The target was a CheW-like domain-containing protein from Haliea sp.

Target sequence: MPAALDALASLRERWRASATPVPVVAPVPTPWRGVRVRLAETWQLFPQSALDAVIPCPAVSRIPGTRPFVMGVASWQGGLIPVLSGECLFGLADAPGPARGYALVVRRRGFHFALTTAELRGPLTLAEEAFTESIPPTAPRAEWCSGSVEFGGQVLAVVDIDRLLSDPRLSDTVLPRPCSEESLS

Starting minibinder sequence: SWEELVEEMREELPPEIAEGLEKQIENADPEQLEEILNSFYILFFNHPDLYEAFREYVEERRQ

Computed backbone of the complex, before any changes:
């Protein structure tokens, strides 16, 4: 048998061995994928498509006099990136805790920042039928949510990153400067 | 003037961070410059003069 055919057979065997068959998961509906994110004691669902990366929470350099949810800046991919406290931004804490665990990198609609979390769990793959438009009245920042999902006996609010990015608390011109009336905001 | 305000406001914006922003702006393409403006204004919440100078500094590099 030619050596090239032996090499190909060996590669195919390793690929089969390393490609353990996925458990019988429904063969590909249009899957929605999300990351389960704990902010303080509340679990929410962030669309995976809205995240640029999930990274270990970086070392943060603090900047004085910022809003409570601003932790500072960190190095990321050769530049600086703002780091925001997820718990504070979602109204679940008055001040950031220690920068630990993992952060969500959002790069979308001209924004690029990291959002800290208390805990992350791996991706959840769901069929479209799992979603409902109802949002628990206790959901933090319910105005940023697009719906909810039942998982593991819990109702998880689904965060819409575009609504978050459009909120004046995040995207507002920070301070009014009445130099002229044209600057009204 | 960004350069003047950075020197005057060293306690509000640490010089190391200002230098890092300047290097990032110098190396940025137009899309990255927009991201910088959108993402970093939040650091200037209490300092509109510094924000306005920052914005002008970025806009000069956009050209």
């Amino acid at each position: 048998m030619p050596a090239a055919l032996d090499a190909l057979a060996s590669l195919r065997e390793r690929w089969r061995a390393s490609a353990t068959p996925v458990p019988v998961v429904a063969p590909v509906p249009t899957p929605w994928r999300g990351v389960r994110v704990r902010l303080a004691e509340t679990w929410q669902l962030f669309p995976q498509s809205a995240l640029d990366a999930v990274i270990p929470c970086p070392a943060v350099s603090r900047i004085p006099g910022t809003r409570p949810f601003v932790m500072g800046v960190a190095s990321w991919q050769g530049g600086l990136i703002p780091v925001l406290s997820g718990e504070c931004l979602f109204g679940l804490a008055d001040a950031p805790g220690p920068a630990r665990g993992y952060a969500l990198v959002v790069r979308r609609r001209g924004f690029h920042f990291a959002l800290t979390t208390a805990e992350l769990r791996g991706p959840l793959t769901l069929a479209e039928e799992a979603f409902t438009e109802s949002i628990p009245p206790t959901a933090p920042r319910a105005e940023w949510c697009s719906g909810s999902v039942e998982f593991g006996g819990q109702v998880l609010a689904v965060v819409d990153i575009d609504r978050l990015l459009s909120d004046p608390r995040l995207s507002d011109t920070v301070l009014p400067r009445p130099c002229s009336e044209e600057s009204l905001s | 003037s960004w350069e003047e305000l950075v020197e005057e406001m060293r306690e509000e914006l640490p010089p190391e961070i200002a230098e890092g922003l300047e290097k990032q702006i110098e190396n940025a393409d137009p899309e990255q410059l927009e991201e910088i403006l959108n993402s970093f204004y939040i650091l200037f919440f209490n300092h509109p003069d510094l924000y306005e100078a920052f914005r002008e500094y970025v806009e000069e590099r956009r050209q």

All structures and effects on binding described here were inferred by computation, not observed in experiments.

## Round 1: N46D

N46D yielded a binder predicted to grip the target more firmly than the starting design. Asn46, in binder helix 3, had hydrogen-bonded to the backbone of target Gly65, whereas Asp46 only grazed Gly65 and Arg67. A negative charge near that arginine may have been favorable. Binder Ile42 also gained a backbone hydrogen bond to Arg67, although some contacts elsewhere were lost. The variant became the running best.

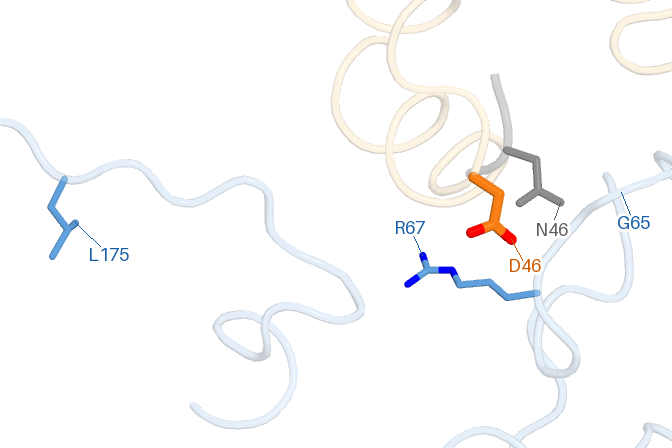
N46D near target Gly65, Arg67 and Leu175, with the old side chain in gray, the new one in orange and target residues in blue. Throughout, dashed lines are the polar contacts of just the one model drawn; a bond that most other predictions lack is treated as absent in the text.

## Round 2: E35D

Within the binder, the E35D change greatly decreased predicted affinity. Glu35, in helix 3, had formed a salt bridge with target Arg107 and packed against Arg107, Gly110 and His112. Aspartate kept the salt bridge but packed only against Gly110. Charge alone therefore seemed insufficient, and the extra methylene of glutamate probably supplied useful reach. Glu35 was retained.

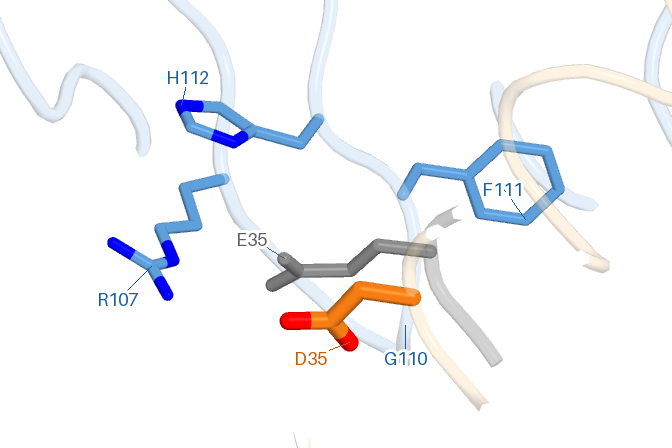
E35D with target Arg107, Gly110, Phe111 and His112.

## Round 3: Q24H

With Q24H, the binder's engagement with the target was predicted to be severely impaired. Like Gln24 in helix 2, histidine touched target Gly79 and hydrogen-bonded to the Leu80 backbone, and it added packing against Leu80. However, the binder shifted, and its Tyr41 and Leu43 lost contact with target Leu170 and Val73, respectively. The rigid ring may have satisfied the backbone only at the expense of the wider fit. Gln24 stayed.

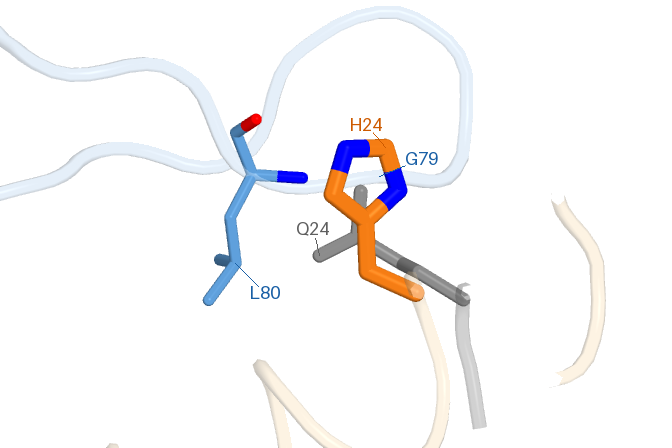
Q24H beside target Gly79 and Leu80.

## Round 4: L43I

As far as binding the target went, L43I was computed to be beneficial. Leu43, in helix 3, had rested on a hydrophobic patch formed by target Ile63, Val73 and Pro82. Isoleucine kept Ile63 and Pro82 but released Val73. Meanwhile, binder Leu21 gained packing against target Leu80, and binder Ser39 a hydrogen bond to the backbone of target His112. The different branching may have let the helix seat better. This replacement was carried forward.

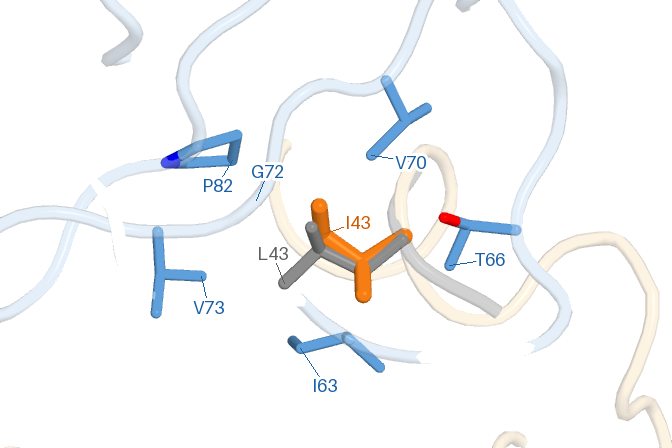
L43I among target Ile63, Val70, Val73 and Pro82.

## Round 5: I43Y

I43Y yielded a binder expected to grip the target far less firmly than the running best. No reliable bound arrangement emerged, so tyrosine's contacts could not be assigned. The site between target Ile63 and Pro82 had accepted leucine and isoleucine, and plausibly lacked room for an aromatic ring with a polar tip. Ile43 was kept.

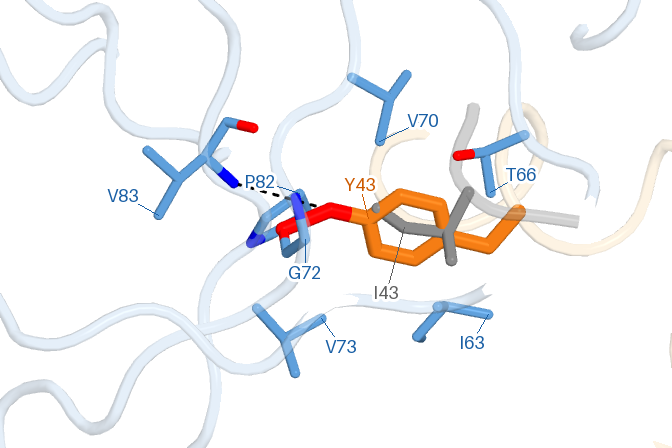
I43Y with target Ile63, Val70, Val73 and Pro82.

## Round 6: Q24L+I43P+D46N+R55E

The combined Q24L+I43P+D46N+R55E change sharply decreased predicted affinity, and the binder could not be placed with confidence. Leu24 had no side-chain amide to offer the target's Leu80 backbone, and Pro43 risked distorting helix 3. Asn46 removed the charge near target Arg67, while Glu55 reversed a charge that had paired with target Asp172. Any of these might have contributed, and none was adopted.

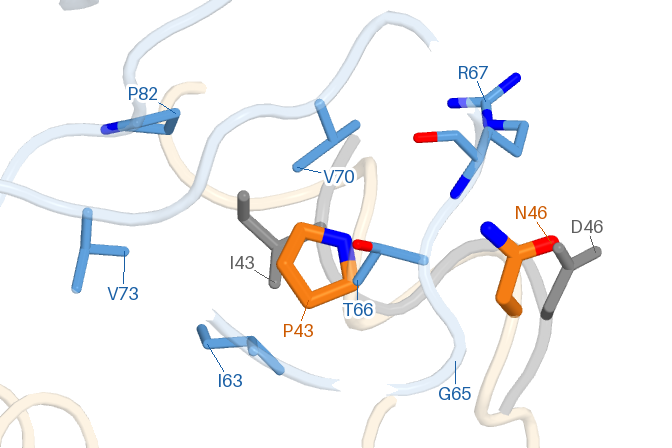
I43P and D46N laid onto the earlier design's pose, near target Ile63, Gly65, Arg67 and Pro82.

## Round 7: R55L

Once the binder took on R55L, its modelled engagement with the target was greatly impaired. Arg55, in helix 4, had formed a salt bridge with target Asp172, but leucine made no persistent contact. The binder moved, and its Ile17 left target Ile63 and Val73 for Leu80. The charge pair may have helped to hold this design's orientation. Arg55 remained.

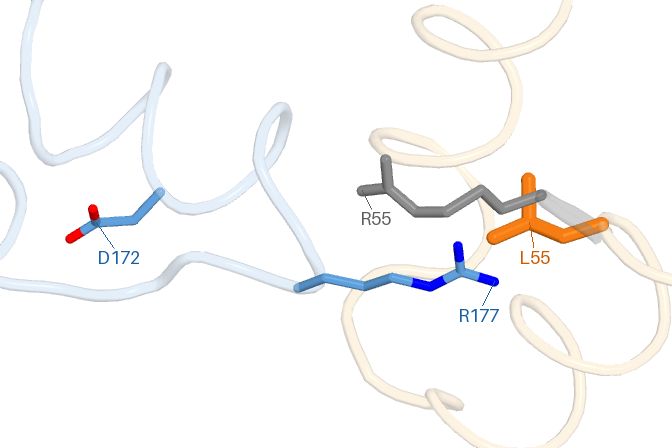
R55L near target Asp172 and Arg177.

## Round 8: D46M

For target binding, D46M was predicted to be strongly detrimental. Methionine packed against target Gly65, which aspartate had only brushed, but it placed no charge near Arg67. Binder Ile42 lost its backbone hydrogen bond to Arg67, and binder Asn38 lost contact with target Gly110 and Phe111. Together with round 1, this suggested that charge mattered more here than added packing. Asp46 was retained.

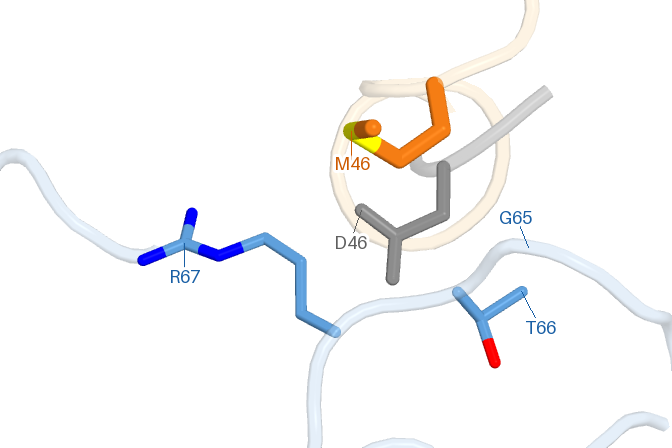
D46M beside target Gly65, Thr66 and Arg67.

## Round 9: L13S

L13S produced a binder with a much weaker predicted grip than the running best. Leu13, in the loop after helix 1, had made only marginal contact with target Ile63. Serine hydrogen-bonded to the backbone of target Arg62, but the binder shifted and its Ile17 again lost Ile63 and Val73. The new bond apparently did not compensate for the disturbed hydrophobic packing. Leu13 stayed.

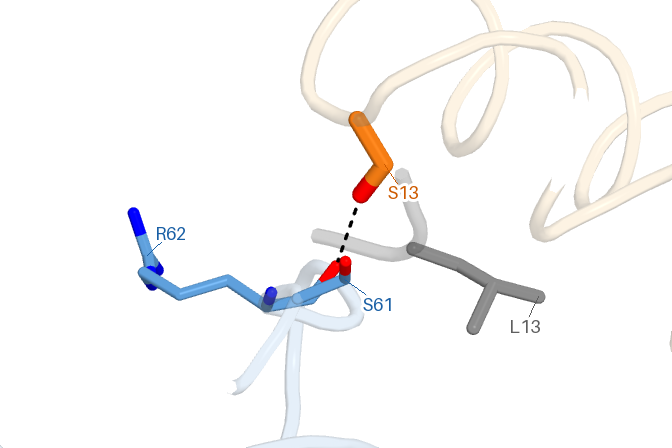
L13S near target Ser61 and Arg62, with the old binder laid onto the new pose.

## Round 10: I17M+Q32L+S39A+D46H

Together, I17M+Q32L+S39A+D46H greatly decreased the binder's computed affinity and left no dependable model of the complex. Binder Ile17 had packed against target Ile63 and Val73, while binder Gln32 had merely grazed target Arg107. Ala39 lacked the hydroxyl of a serine that had bonded to the target's His112 backbone, and His46 lacked the negative charge near Arg67. Their individual effects could not be separated, and all were discarded.

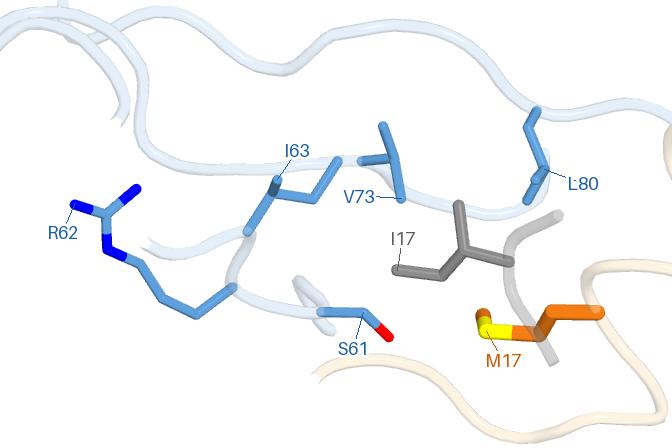
I17M laid onto the earlier design's pose, near target Ile63, Val73 and Leu80.

## Round 11: Q24N

If the binder took on Q24N, its engagement with the target was expected to be heavily impaired. Asparagine still touched target Gly79 but lost the hydrogen bond to the Leu80 backbone, presumably because its amide fell short. Binder Phe40 also lost contact with Leu80. Since histidine had kept the bond and still fared poorly, both the length and the flexibility of glutamine seemed to matter. Gln24 was kept.

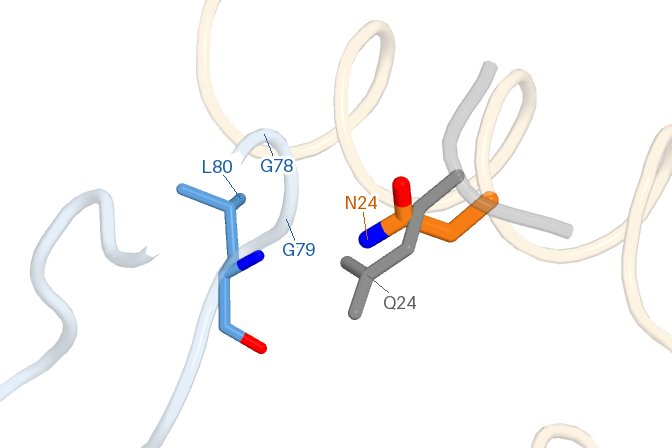
Q24N beside target Gly78, Gly79 and Leu80.

## Round 12: E7R+E11R+I17V+F45Q

In terms of predicted binding, E7R+E11R+I17V+F45Q was beneficial. Neither new arginine in helix 1 contacted the target consistently, although Glu11 had grazed target Pro64. In helix 2, the smaller Val17 kept target Val73 but released Ile63, against which binder Leu13 now packed. Binder Pro14 also came to rest on Pro64.

In helix 3, Phe45 had simply packed against target Arg67. Gln45 preserved that packing and added hydrogen bonds to Arg67 and to the backbone of target Arg169. An amide plausibly suited this polar spot, but no variant isolated its contribution. All four replacements entered the running best.

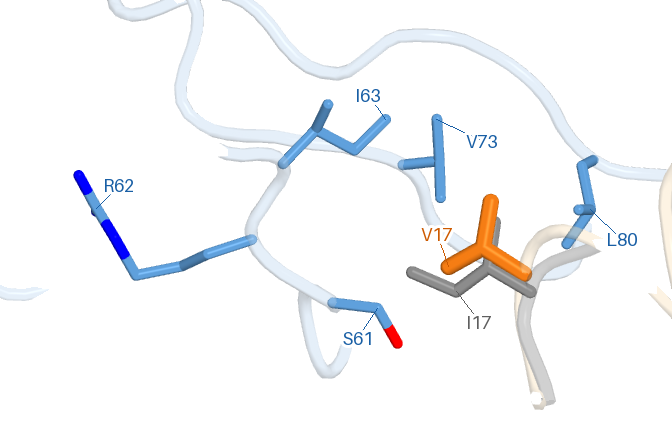
I17V with target Ile63, Val73 and Leu80.

## Round 13: L50V

L50V yielded a binder predicted to grip the target less firmly than the running best. Neither residue at this helix 4 position made lasting contact with the target. Among scattered gains and losses, binder Ser39 lost its bond to the target's His112 backbone, and binder Phe40 left target Val73. Valine is smaller and less favorable in helices, so it may have acted through the binder's fold. Leu50 remained.

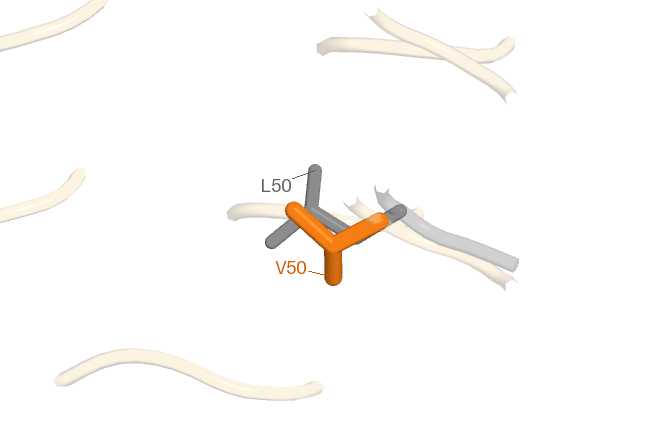
L50V, with no target residue close enough to be drawn.

## Round 14: Q24F+F40M+H47F+R55A

The Q24F+F40M+H47F+R55A change caused a large decrease in predicted affinity. Phe24 packed along target Gly78, Gly79 and Leu80 but lost the backbone hydrogen bond. Phe40, in helix 3, had spanned target Val73, Leu80, Ile81 and Pro82, whereas methionine reached only Val73. In the loop after that helix, Phe47 traded histidine's hydrogen bonds to the backbone of target Pro64 and Gly65 for packing against Ile63 and Thr66. Ala55 gave up what was by then only a faint contact with target Asp172. No single replacement could be blamed, and the set was dropped.

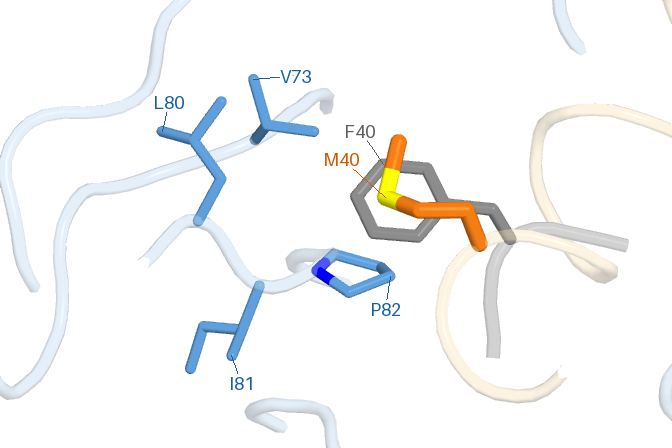
F40M with target Val73, Leu80, Ile81 and Pro82.

## Round 15: E59Y

With E59Y, the binder's engagement was predicted to be greatly impaired. Neither glutamate nor tyrosine at this helix 4 position held a stable contact with the target. Binder Leu13 lost target Ile63, and binder Phe40 lost Val73 and Ile81, while other contacts formed. These distant changes did not clearly explain so large an effect. Glu59 was retained.

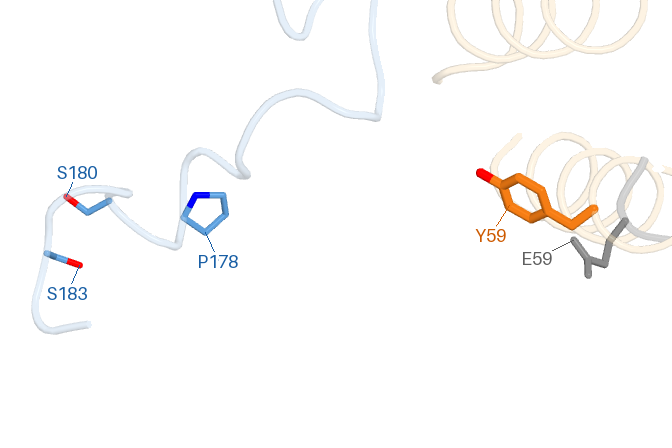
E59Y near target Pro178, Ser180 and Ser183.

## Round 16: R10K

As far as predicted binding went, R10K was essentially neutral. Neither side chain at this helix 1 position engaged the target steadily, and the positive charge was conserved, which probably accounted for the tolerance. The running best kept Arg10.

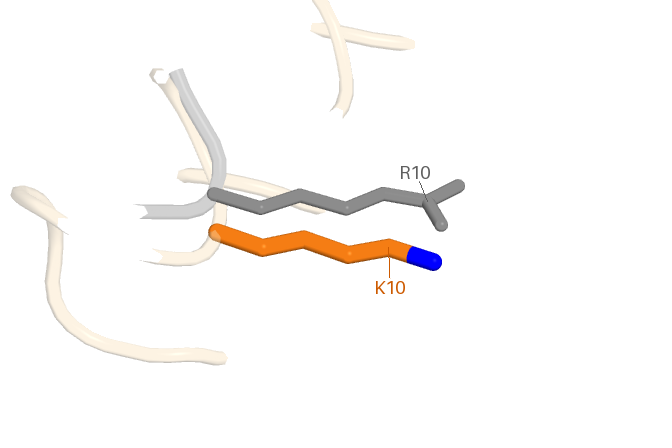
R10K, with no target residue near enough to be shown.

## Round 17: S39H

S39H gave a binder expected to grip the target far less firmly than the running best. Ser39, in helix 3, had packed against target Pro82 and hydrogen-bonded to the His112 backbone. Histidine kept both interactions and added packing against Ile81 and His112, so lost contacts did not explain the result. The larger ring may have crowded a site better suited to serine. Ser39 stayed.

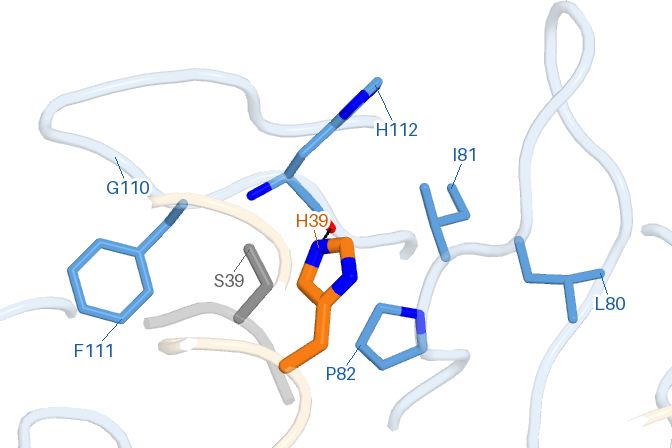
S39H with target Ile81, Pro82 and His112.

## The resulting design

The best design overall came from round 12 and carried E7R+E11R+I17V+L43I+F45Q+N46D. It was predicted to bind far better than the starting design, and its interface was modelled with confidence.

Final sequence: SWEELVREMRRELPPEVAEGLEKQIENADPEQLEEILNSFYIIFQDHPDLYEAFREYVEERRQ

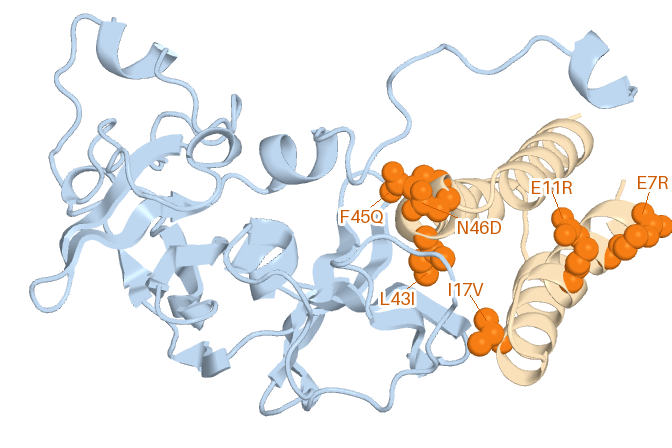
The whole final complex, with the target in pale blue, the binder in pale orange and side chains that differ from the start as orange spheres.

## What the predictions favored

The predictions favored a hydrophobic center carried by binder helix 3. Aromatic Phe40 covered target Val73 and Leu80 through Pro82, while compact, aliphatic Ile43 met Ile63, Val70 and Pro82. Binder Ile42 lay against target Leu84, Phe113 and Leu170, and binder Tyr41 against Leu170 through Asp172, though neither was varied. Binder Leu13, Pro14, Val17 and Leu21 extended the nonpolar surface over target Ile63, Pro64, Val73 and Leu80.

Around this center, the models preferred polar side chains of the proper length. These were glutamine at binder position 24 for the target's Leu80 backbone, glutamate at 35 for Arg107, and a small serine at 39 for the His112 backbone. Aspartate was favored at 46, and in the final model it formed a salt bridge with target Arg67, which binder Gln45 also engaged. Binder His47 bonded to the backbone of target Pro64 and Gly65, and binder Tyr51 to Asp172. Arginine was preferred over leucine at 55, although its own contact with Asp172 later faded.

The predictions argued against bulky rings at binder positions 39 and 43, shorter side chains at 24 and 35, histidine at 24, serine at 13 and loss of the charge at 46. They also cautioned against treating Leu50 and Glu59 as freely replaceable merely because they lacked steady target contacts. Extra local contacts repeatedly came with weaker predicted binding, so a replacement was best judged by the fit of the whole interface.